Editing an antibody against a DUF2511 protein

The surface this antibody covers is a patchwork of short helices and loops, with charged side chains set among hydrophobic and polar ones. It belongs to a DUF2511 domain-containing protein from Gammaproteobacteria, and the sequence here may be just one domain of it. Nothing below is measured in a lab: both the structures and the effects on binding are computed.

The target: MNIRTTLIVVILFALSGCGQSSSSGLEVSKGEFGESWPFTVESGVVDCVDGQAAIFKTGGTSYQLNGFARSSGYAPIDPIWRENPEIPGVRVNIGSMIDLALEQC

The starting antibody, an Fv made of heavy (VH) and light (VL) variable domains: VH: EVKLVESGGGLVQPGGSRKLSCAASGFDFNFYRMAWVRQAPGKGPEWVAFIYTFASTSYYADTVTGRFTISRENAKNTLYLEMSSLRSEDTAMYYCARMDFFGSDIAILDYWGQGTSVTVSS VL: DVVMTQTPLSLPVSLGDQASISCRSSQSLLYSDGNTYLHWYLQKPGQSPKLLIYKVSNRFSGVPDRFSGSGSGTDFTLKISRVEAEDLGVYFCSQSVQGPPTFGGGTKLEIK

The predicted pose of the binder on its target:
Amino acid sequence: MNIRTTLIVVILFALSGCGQSSSSGLEVSKGEFGESWPFTVESGVVDCVDGQAAIFKTGGTSYQLNGFARSSGYAPIDPIWRENPEIPGVRVNIGSMIDLALEQC
Amino acid sequence: EVKLVESGGGLVQPGGSRKLSCAASGFDFNFYRMAWVRQAPGKGPEWVAFIYTFASTSYYADTVTGRFTISRENAKNTLYLEMSSLRSEDTAMYYCARMDFFGSDIAILDYWGQGTSVTVSS
Amino acid sequence: DVVMTQTPLSLPVSLGDQASISCRSSQSLLYSDGNTYLHWYLQKPGQSPKLLIYKVSNRFSGVPDRFSGSGSGTDFTLKISRVEAEDLGVYFCSQSVQGPPTFGGGTKLEIK
């Protein structure tokens, strides 16, 4: 998936209405990320709300990815967050999903 | 096995430039934020810069802003630090480090390379 | 920036001793997720820092159970129940909750 396409469309102008920032984030999937995919579901949309809340949308639910999203009352990510097989008691790294979501701000 | 190998250090004159490289292996480099951390002799480590996974968004310590540039080539599993306008205060061991989100949305520096030494001296 | 202050600067020990190293932060390291983001690193002579303990008390992969961390708020302690030769080096505490990440000045664990 080419993340630059999302960025370009938003800023060009004029634009309260041309904004692809009004589009609903960036599609992501297990197929793109392979072993680094951190979720138990196969796809969804990462997005940024209120300029700072990183979320992951799948199956009609918006899940928190960062502390701002948690404070805003989005659903806990834990039910769909894969366990890290190398470090007992922790989940797979979600840094890439957070970064992609924040780029949608 | 996570492995980070820095190179490109050495002796440089004040005001000079230097480009450091870090070769990464043993993990999917594309999906980790990466950082440079430096350590002056006898001192604790000091964070220098970090860069986002898929994008060129990067952040710098105030002490290096405008002089240093962090970058990455994901196709080559390589992180870079371009340093310019070097000062004696930049003398340190420079480490490449991986940022990991251990079951949280706050990153931790979990693996460090062995470092490459930069000495800024006349 | 959050200032990390370690004591002592040097801790001479005999092998088999218990060792205790303190770290104080200038601000609370508690985050909104209920976790405290205080970490410990060991830098053995001639090596880079290695992650030892993360989030106060969690041992990183391969770290022996003679290492334990404790504390809350701004006051933290690393304990080594029985010091072995491989434990000698400089210990750094670090915080990652408030950008930028910051480190203590180190505590050198060395033989008497």

Numbering runs sequentially along each chain, rather than by an antibody scheme. Antibody residues are marked VH or VL, and unmarked ones belong to the target. Each design is made from the current lead and compared with it, beginning with the starting antibody.

Does the antibody attach better after VH Y32N, A55L and D105N? Prediction: no, far less well. The model cannot place this design reliably. In the lead, VH Y32 rests against N93, VH A55 has no steady contact, and VH D105 lies against N66, hydrogen-bonds to the G67 backbone and forms a salt bridge with R70. Asparagine lacks the charge for that bridge, a plausible cost, though any of the edits could be responsible.

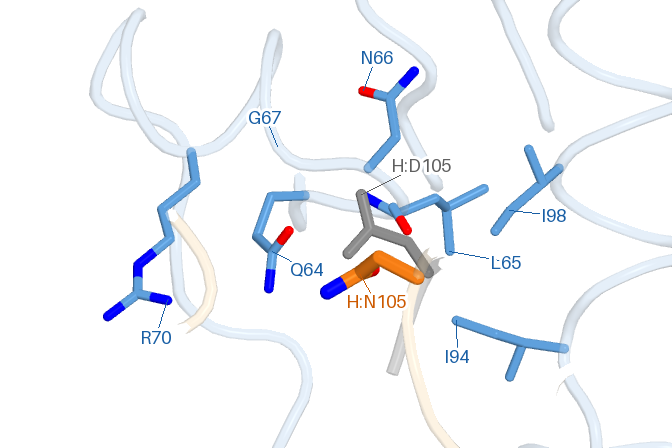
VH D105N near target N66, G67 and R70, with the old side chain gray, the new one orange and the target's residues blue. Each close-up shows one of several predicted models, with close polar atoms joined by dashes; the text follows the consensus of the predictions, so the two can differ.

Which way, if any, does VH D28V move binding? Prediction: sharply downward. This aspartate in CDR-H1, the first heavy-chain binding loop, hydrogen-bonds to S36. Valine's side chain cannot, and no dependable pose emerges, which suggests that the polar contact helps seat the loop.

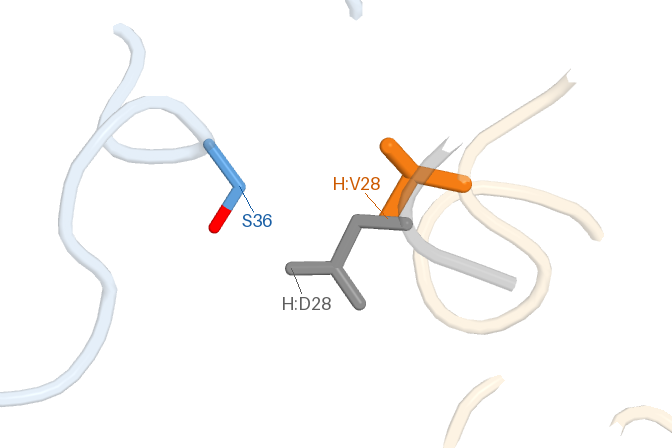
VH D28V beside target S36.

What is the call on VH Y52L: keep, cut or indifferent? Prediction: indifferent, as binding is about flat. Leucine sits against D99 just as the CDR-H2 tyrosine does, so the ring and hydroxyl seem dispensable. The lead keeps its tyrosine.

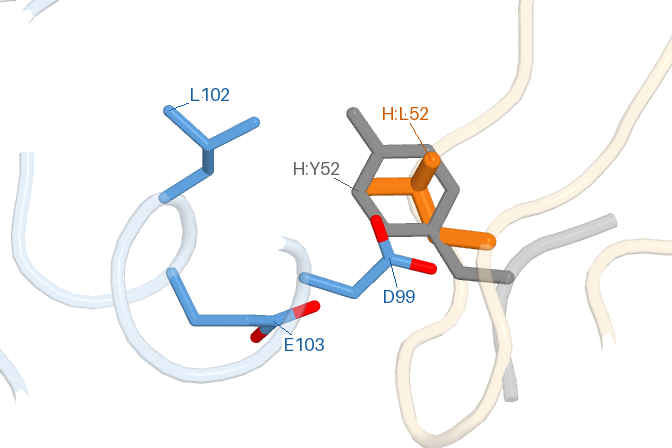
VH Y52L with target D99, L102 and E103.

Is attachment better after VL S32A? Prediction: no, it is much worse. The CDR-L1 serine hydrogen-bonds to R70, and with alanine the model finds no trustworthy placement. Only a hydroxyl is removed, so that bond probably matters to this lead.

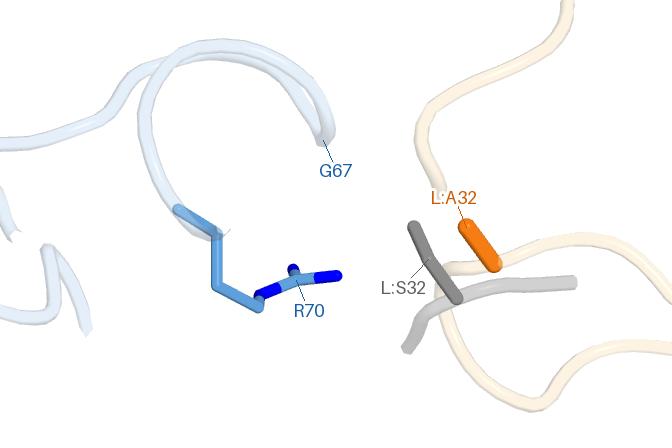
VL S32A near target G67 and R70.

In what direction does VH A107T take binding? Prediction: upward. Neither residue keeps a steady hold on the target, and VH F101 even loses its backbone hydrogen bond to N93. The contacts do not explain the gain, though a branched side chain might influence the shape of CDR-H3. This design becomes the current lead.

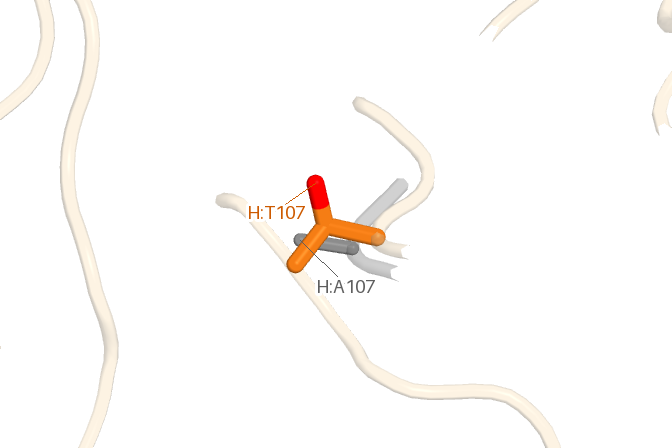
VH A107T, with no target residue close enough to be drawn.

Should we keep or cut VH F54R, F101V and D105T, or does it matter? Prediction: cut, as binding worsens greatly. In the lead, VH F54 leans on S96 and L100, VH F101 covers N93, G95 and I98, and VH D105 pairs with R70. The edited antibody has no reliable pose. Adding charge beside a leucine, shrinking a hydrophobic contact and removing a salt bridge could each hurt.

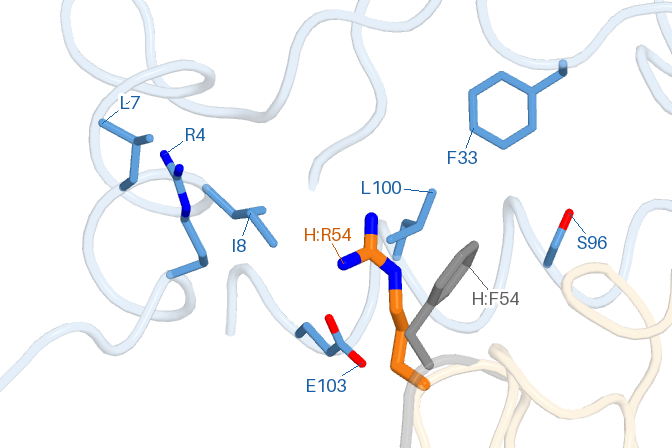
VH F54R among target residues including F33, S96, L100 and E103.

Does VL Y54H make the antibody attach better? Prediction: no, less well. This framework tyrosine grazes V90, while histidine makes no lasting contact. VL Y31 settles against G67, but VL S32 loses its bond to R70. A smaller, more polar ring may be a poorer neighbor for the valine.

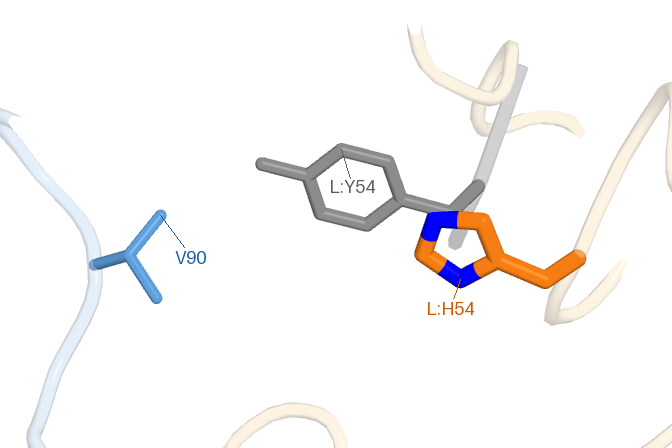
VL Y54H beside target V90.

Where does VH D100I send binding? Prediction: downward. Like the aspartate, isoleucine only brushes N93. VL Y54 and F60 gain contact with I87, and VL Y54 bonds to the P88 backbone, but VL Y31 loses its hydrogen bond to the G67 backbone. Hydrophobicity alone appears not to be enough at this CDR-H3 position.

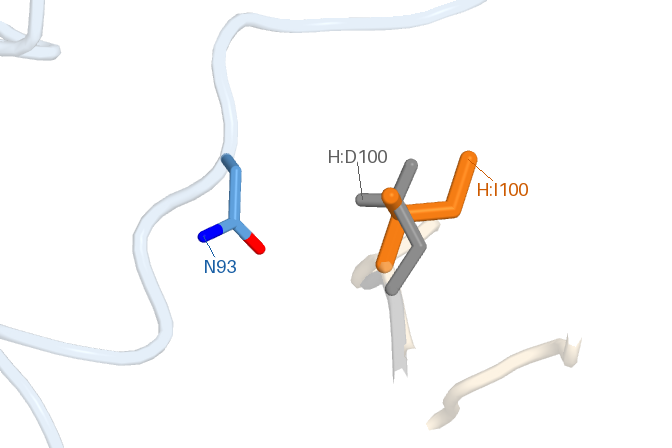
VH D100I beside target N93.

Keep, cut or indifferent on VH S104F? Prediction: cut, as binding worsens. The CDR-H3 serine skims W81 and I94, whereas phenylalanine presses against Q64, L65, N66 and R70, and the pose shifts. VH D100 gains a hydrogen bond to N93, but the VH D105 salt bridge disappears, along with the bonds from VH F31 to N93 and VL Y31 to G67. The ring may crowd the area around R70.

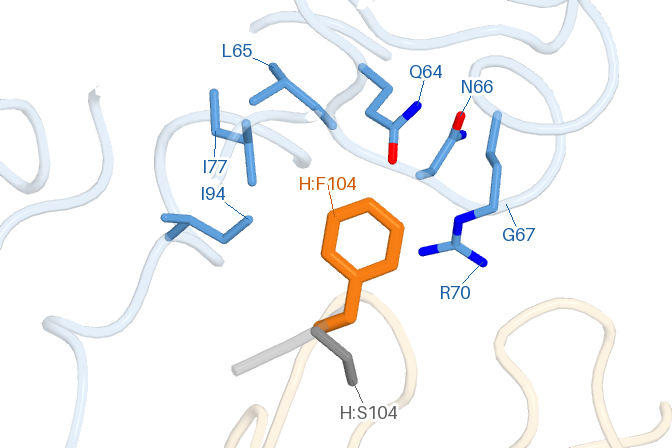
VH S104F with target Q64, L65, N66 and R70.

Does the antibody hold on better with VH R33K, F54W and D105Y? Prediction: no, far less well. The model cannot settle on a pose. The edits alter the VH R33 salt bridge to D99, enlarge the ring lying on S96 and L100, and remove the acid facing R70. Lysine keeps the charge but lacks arginine's reach and flat bonding group. The blame cannot be divided.

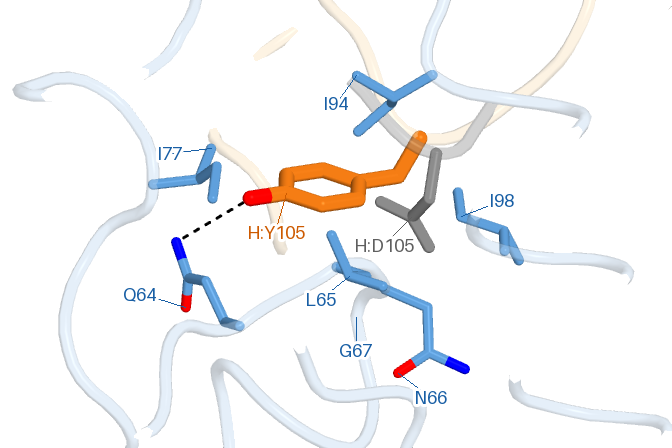
VH D105Y near target Q64, L65, N66 and G67.

How does binding move with VH Y32T, VH D100E and VL Y54I? Prediction: downward. The longer glutamate lies against N93 and hydrogen-bonds to it, but the replacements for the tyrosines lose touch with N93 and V90. The pose shifts, bringing VH F54 to E103 and VH F102 to I87, while VH F31 loses its S36 contact and N93 bond, and VL Y31 its G67 bond. The new contacts apparently fail to cover the losses.

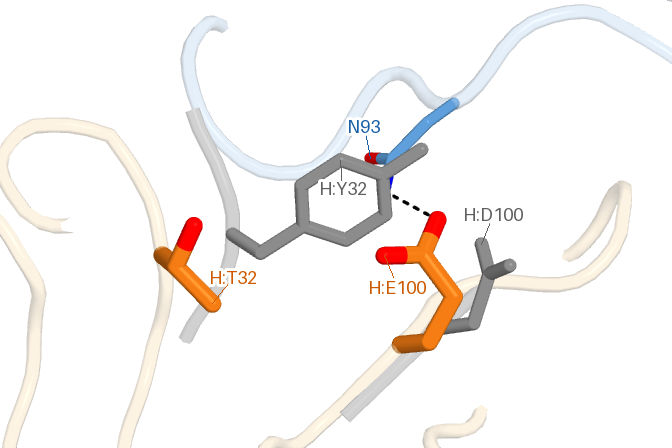
VH D100E and Y32T around target N93.

What is the verdict on VH D100F, G103N and S104I? Prediction: keep, as binding improves greatly. Where the old residues only skim the surface, VH F100 now lies against V90 and N93, and VH I104 against Q64, L65 and N66. VH N103 just grazes W81. In the shifted pose, VH F101 regains its backbone bond to N93 and reaches I94, and VH T53 nestles against D99. VH D105 loses contact with N66, and VL Y31 and S32 give up their hydrogen bonds.

A broad ring at VH 100 may reach V90 where isoleucine does not, and isoleucine at VH 104 may fill space without phenylalanine's crowding, since the R70 salt bridge survives. No edit can take the credit alone, and all three enter the current lead.

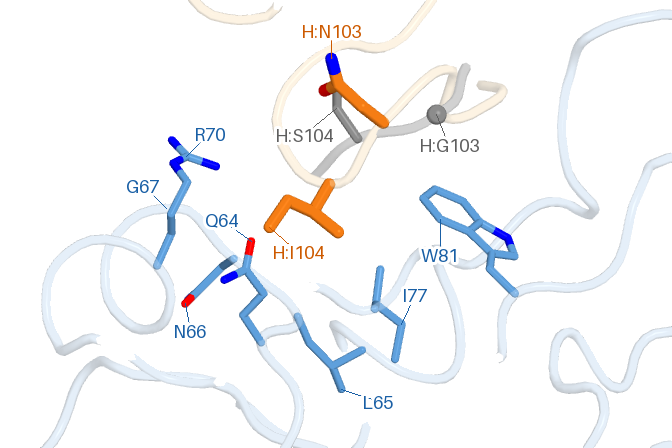
VH S104I and G103N near target Q64, L65, N66 and W81.

Is attachment better after VH S56T, VH F101W and VL Y54Q? Prediction: no, it is far worse. Tryptophan still covers I94, G95 and I98, but lacks the backbone bond to N93, perhaps because its bulk displaces the loop. Glutamine only brushes I87 and V90, where tyrosine sits firmly on V90, and threonine loses serine's faint contact with E103. Any of these could contribute.

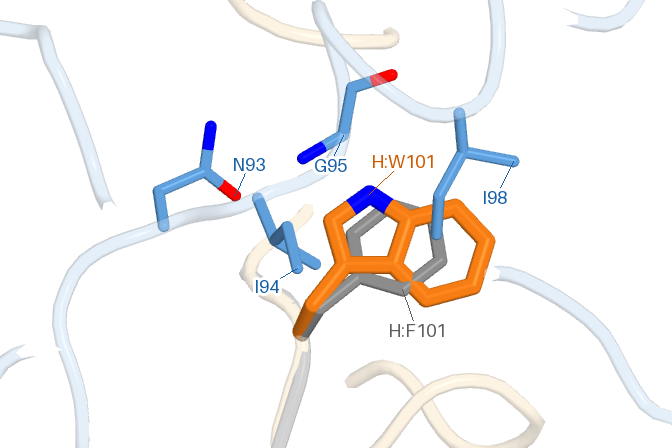
VH F101W with target N93, I94, G95 and I98.

Which way do VH Y52D, S56G and F102L move binding? Prediction: neither way; it stays about level. Aspartate gives up the tyrosine's contact with L102 and puts a negative charge beside D99. Glycine still grazes E103, leucine grazes W81 but not V90, and VH I104 gains contact with W81. Gains and losses may cancel, and the lead stands.

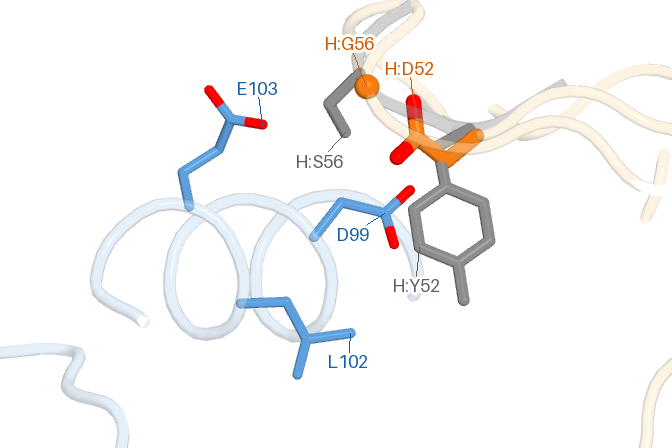
VH Y52D and S56G near target D99, L102 and E103.

Keep, cut or indifferent on VH D28L, F31L and F100E? Prediction: cut, as binding falls a long way. VH L28 cannot hydrogen-bond to S36. VH L31 retains F33 and S96 but loses S36 and the N93 bond, while VH E100 bonds to N93 and abandons V90. The pose shifts, with new backbone bonds from VH M99 to N93 and VH F101 to R91, but VH R33, F54 and F101 all lose contacts. The new bonds seem a poor trade for the old fit.

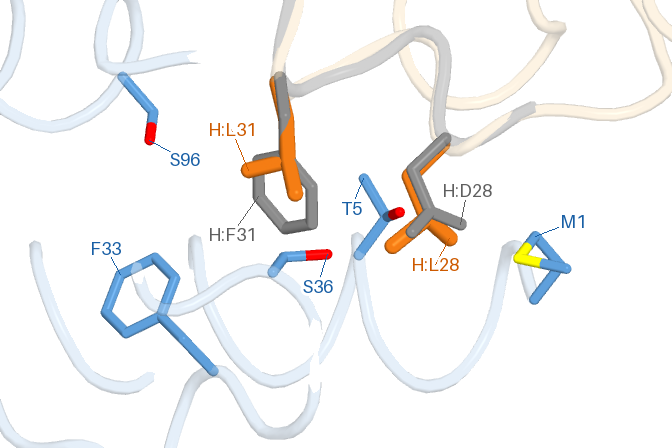
VH F31L and D28L near target F33, S36 and S96, with the old binder laid onto the new pose.

Does the antibody attach better with VH F102L alone? Prediction: yes, it does. Both side chains only skim W81 and V90, but neighboring VH I104 now rests against W81, so the smaller leucine may let the loop settle. This also suggests that VH Y52D and S56G together offset its benefit earlier. The edit joins the current lead.

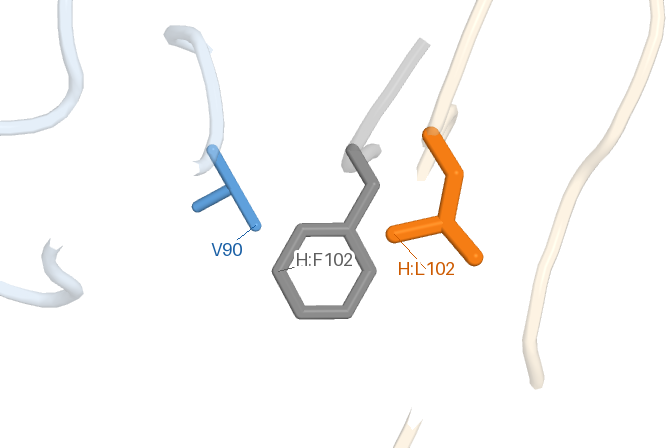
VH F102L beside target V90.

In what direction, if any, does VH T53A move binding? Prediction: none to speak of. Alanine loses the S96 contact and the side-chain hydrogen bond to D99, and VH F31 loses its bond to N93. It still lies against D99 and bonds to it through the backbone, which may be enough. The lead keeps threonine.

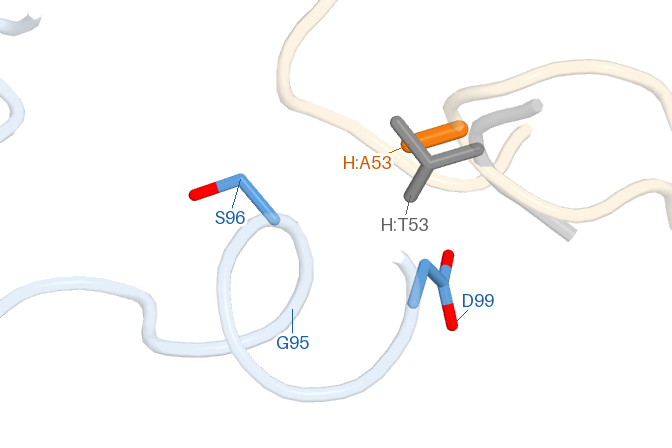
VH T53A with target G95, S96 and D99.

What is the call on VH Y32R? Prediction: cut, as binding worsens. Arginine touches N93 as tyrosine does, but the pose shifts and VH F31 loses its backbone bond to N93. That bond also goes with VH T53A at little cost, so it is unlikely to be the whole reason. The flat ring may simply support CDR-H1 better.

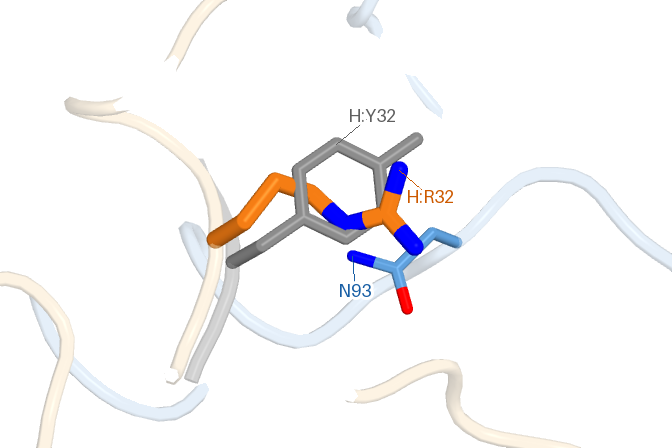
VH Y32R beside target N93.

The best design overall carries VH D100F, F102L, G103N, S104I and A107T, all in CDR-H3. It is predicted to bind far better than the start, and its modelled interface is confident.

The final design: VH: EVKLVESGGGLVQPGGSRKLSCAASGFDFNFYRMAWVRQAPGKGPEWVAFIYTFASTSYYADTVTGRFTISRENAKNTLYLEMSSLRSEDTAMYYCARMFFLNIDITILDYWGQGTSVTVSS VL: DVVMTQTPLSLPVSLGDQASISCRSSQSLLYSDGNTYLHWYLQKPGQSPKLLIYKVSNRFSGVPDRFSGSGSGTDFTLKISRVEAEDLGVYFCSQSVQGPPTFGGGTKLEIK

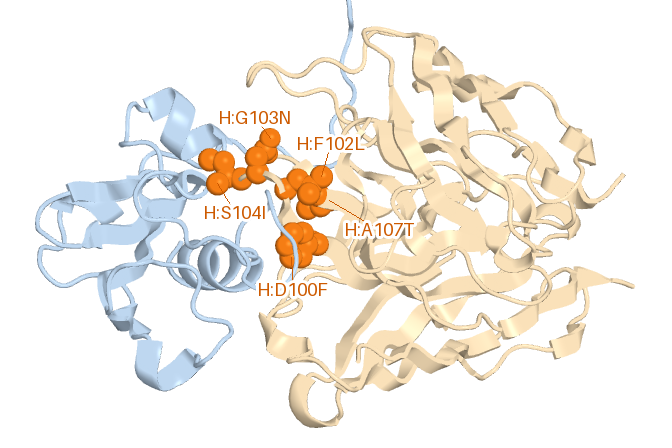
The whole final complex, with the target pale blue, the antibody pale orange and the side chains that differ from the start as orange spheres.

What does this target want? The predictions favor aromatic cover around N93 and its neighbors: VH F31 on F33, S36 and S96, VH Y32 on N93, VH F100 on V90 and N93, VH F101 on I94, G95 and I98, VH F54 on D99 and L100, and VL Y54 on V90. Near W81 and the stretch from Q64 to N66, they favor medium-sized aliphatic residues, VH L102 and I104, over phenylalanine. Threonine is preferred to alanine at VH 107, for reasons the contacts leave open.

They also favor polar partners: VH D28 for S36, VH R33 for D99 and VH D105 for R70, although the last two are only ever edited in combination. VH 52 tolerates leucine and VH 53 alanine. VL S32 matters at the start, though its bond is absent from the final model. The changes to avoid, on these predictions, are a hydrophobic residue at VH 28, arginine at VH 32, alanine at VL 32, isoleucine at VH 100, a bulky ring at VH 104 and replacing the tyrosine at VL 54.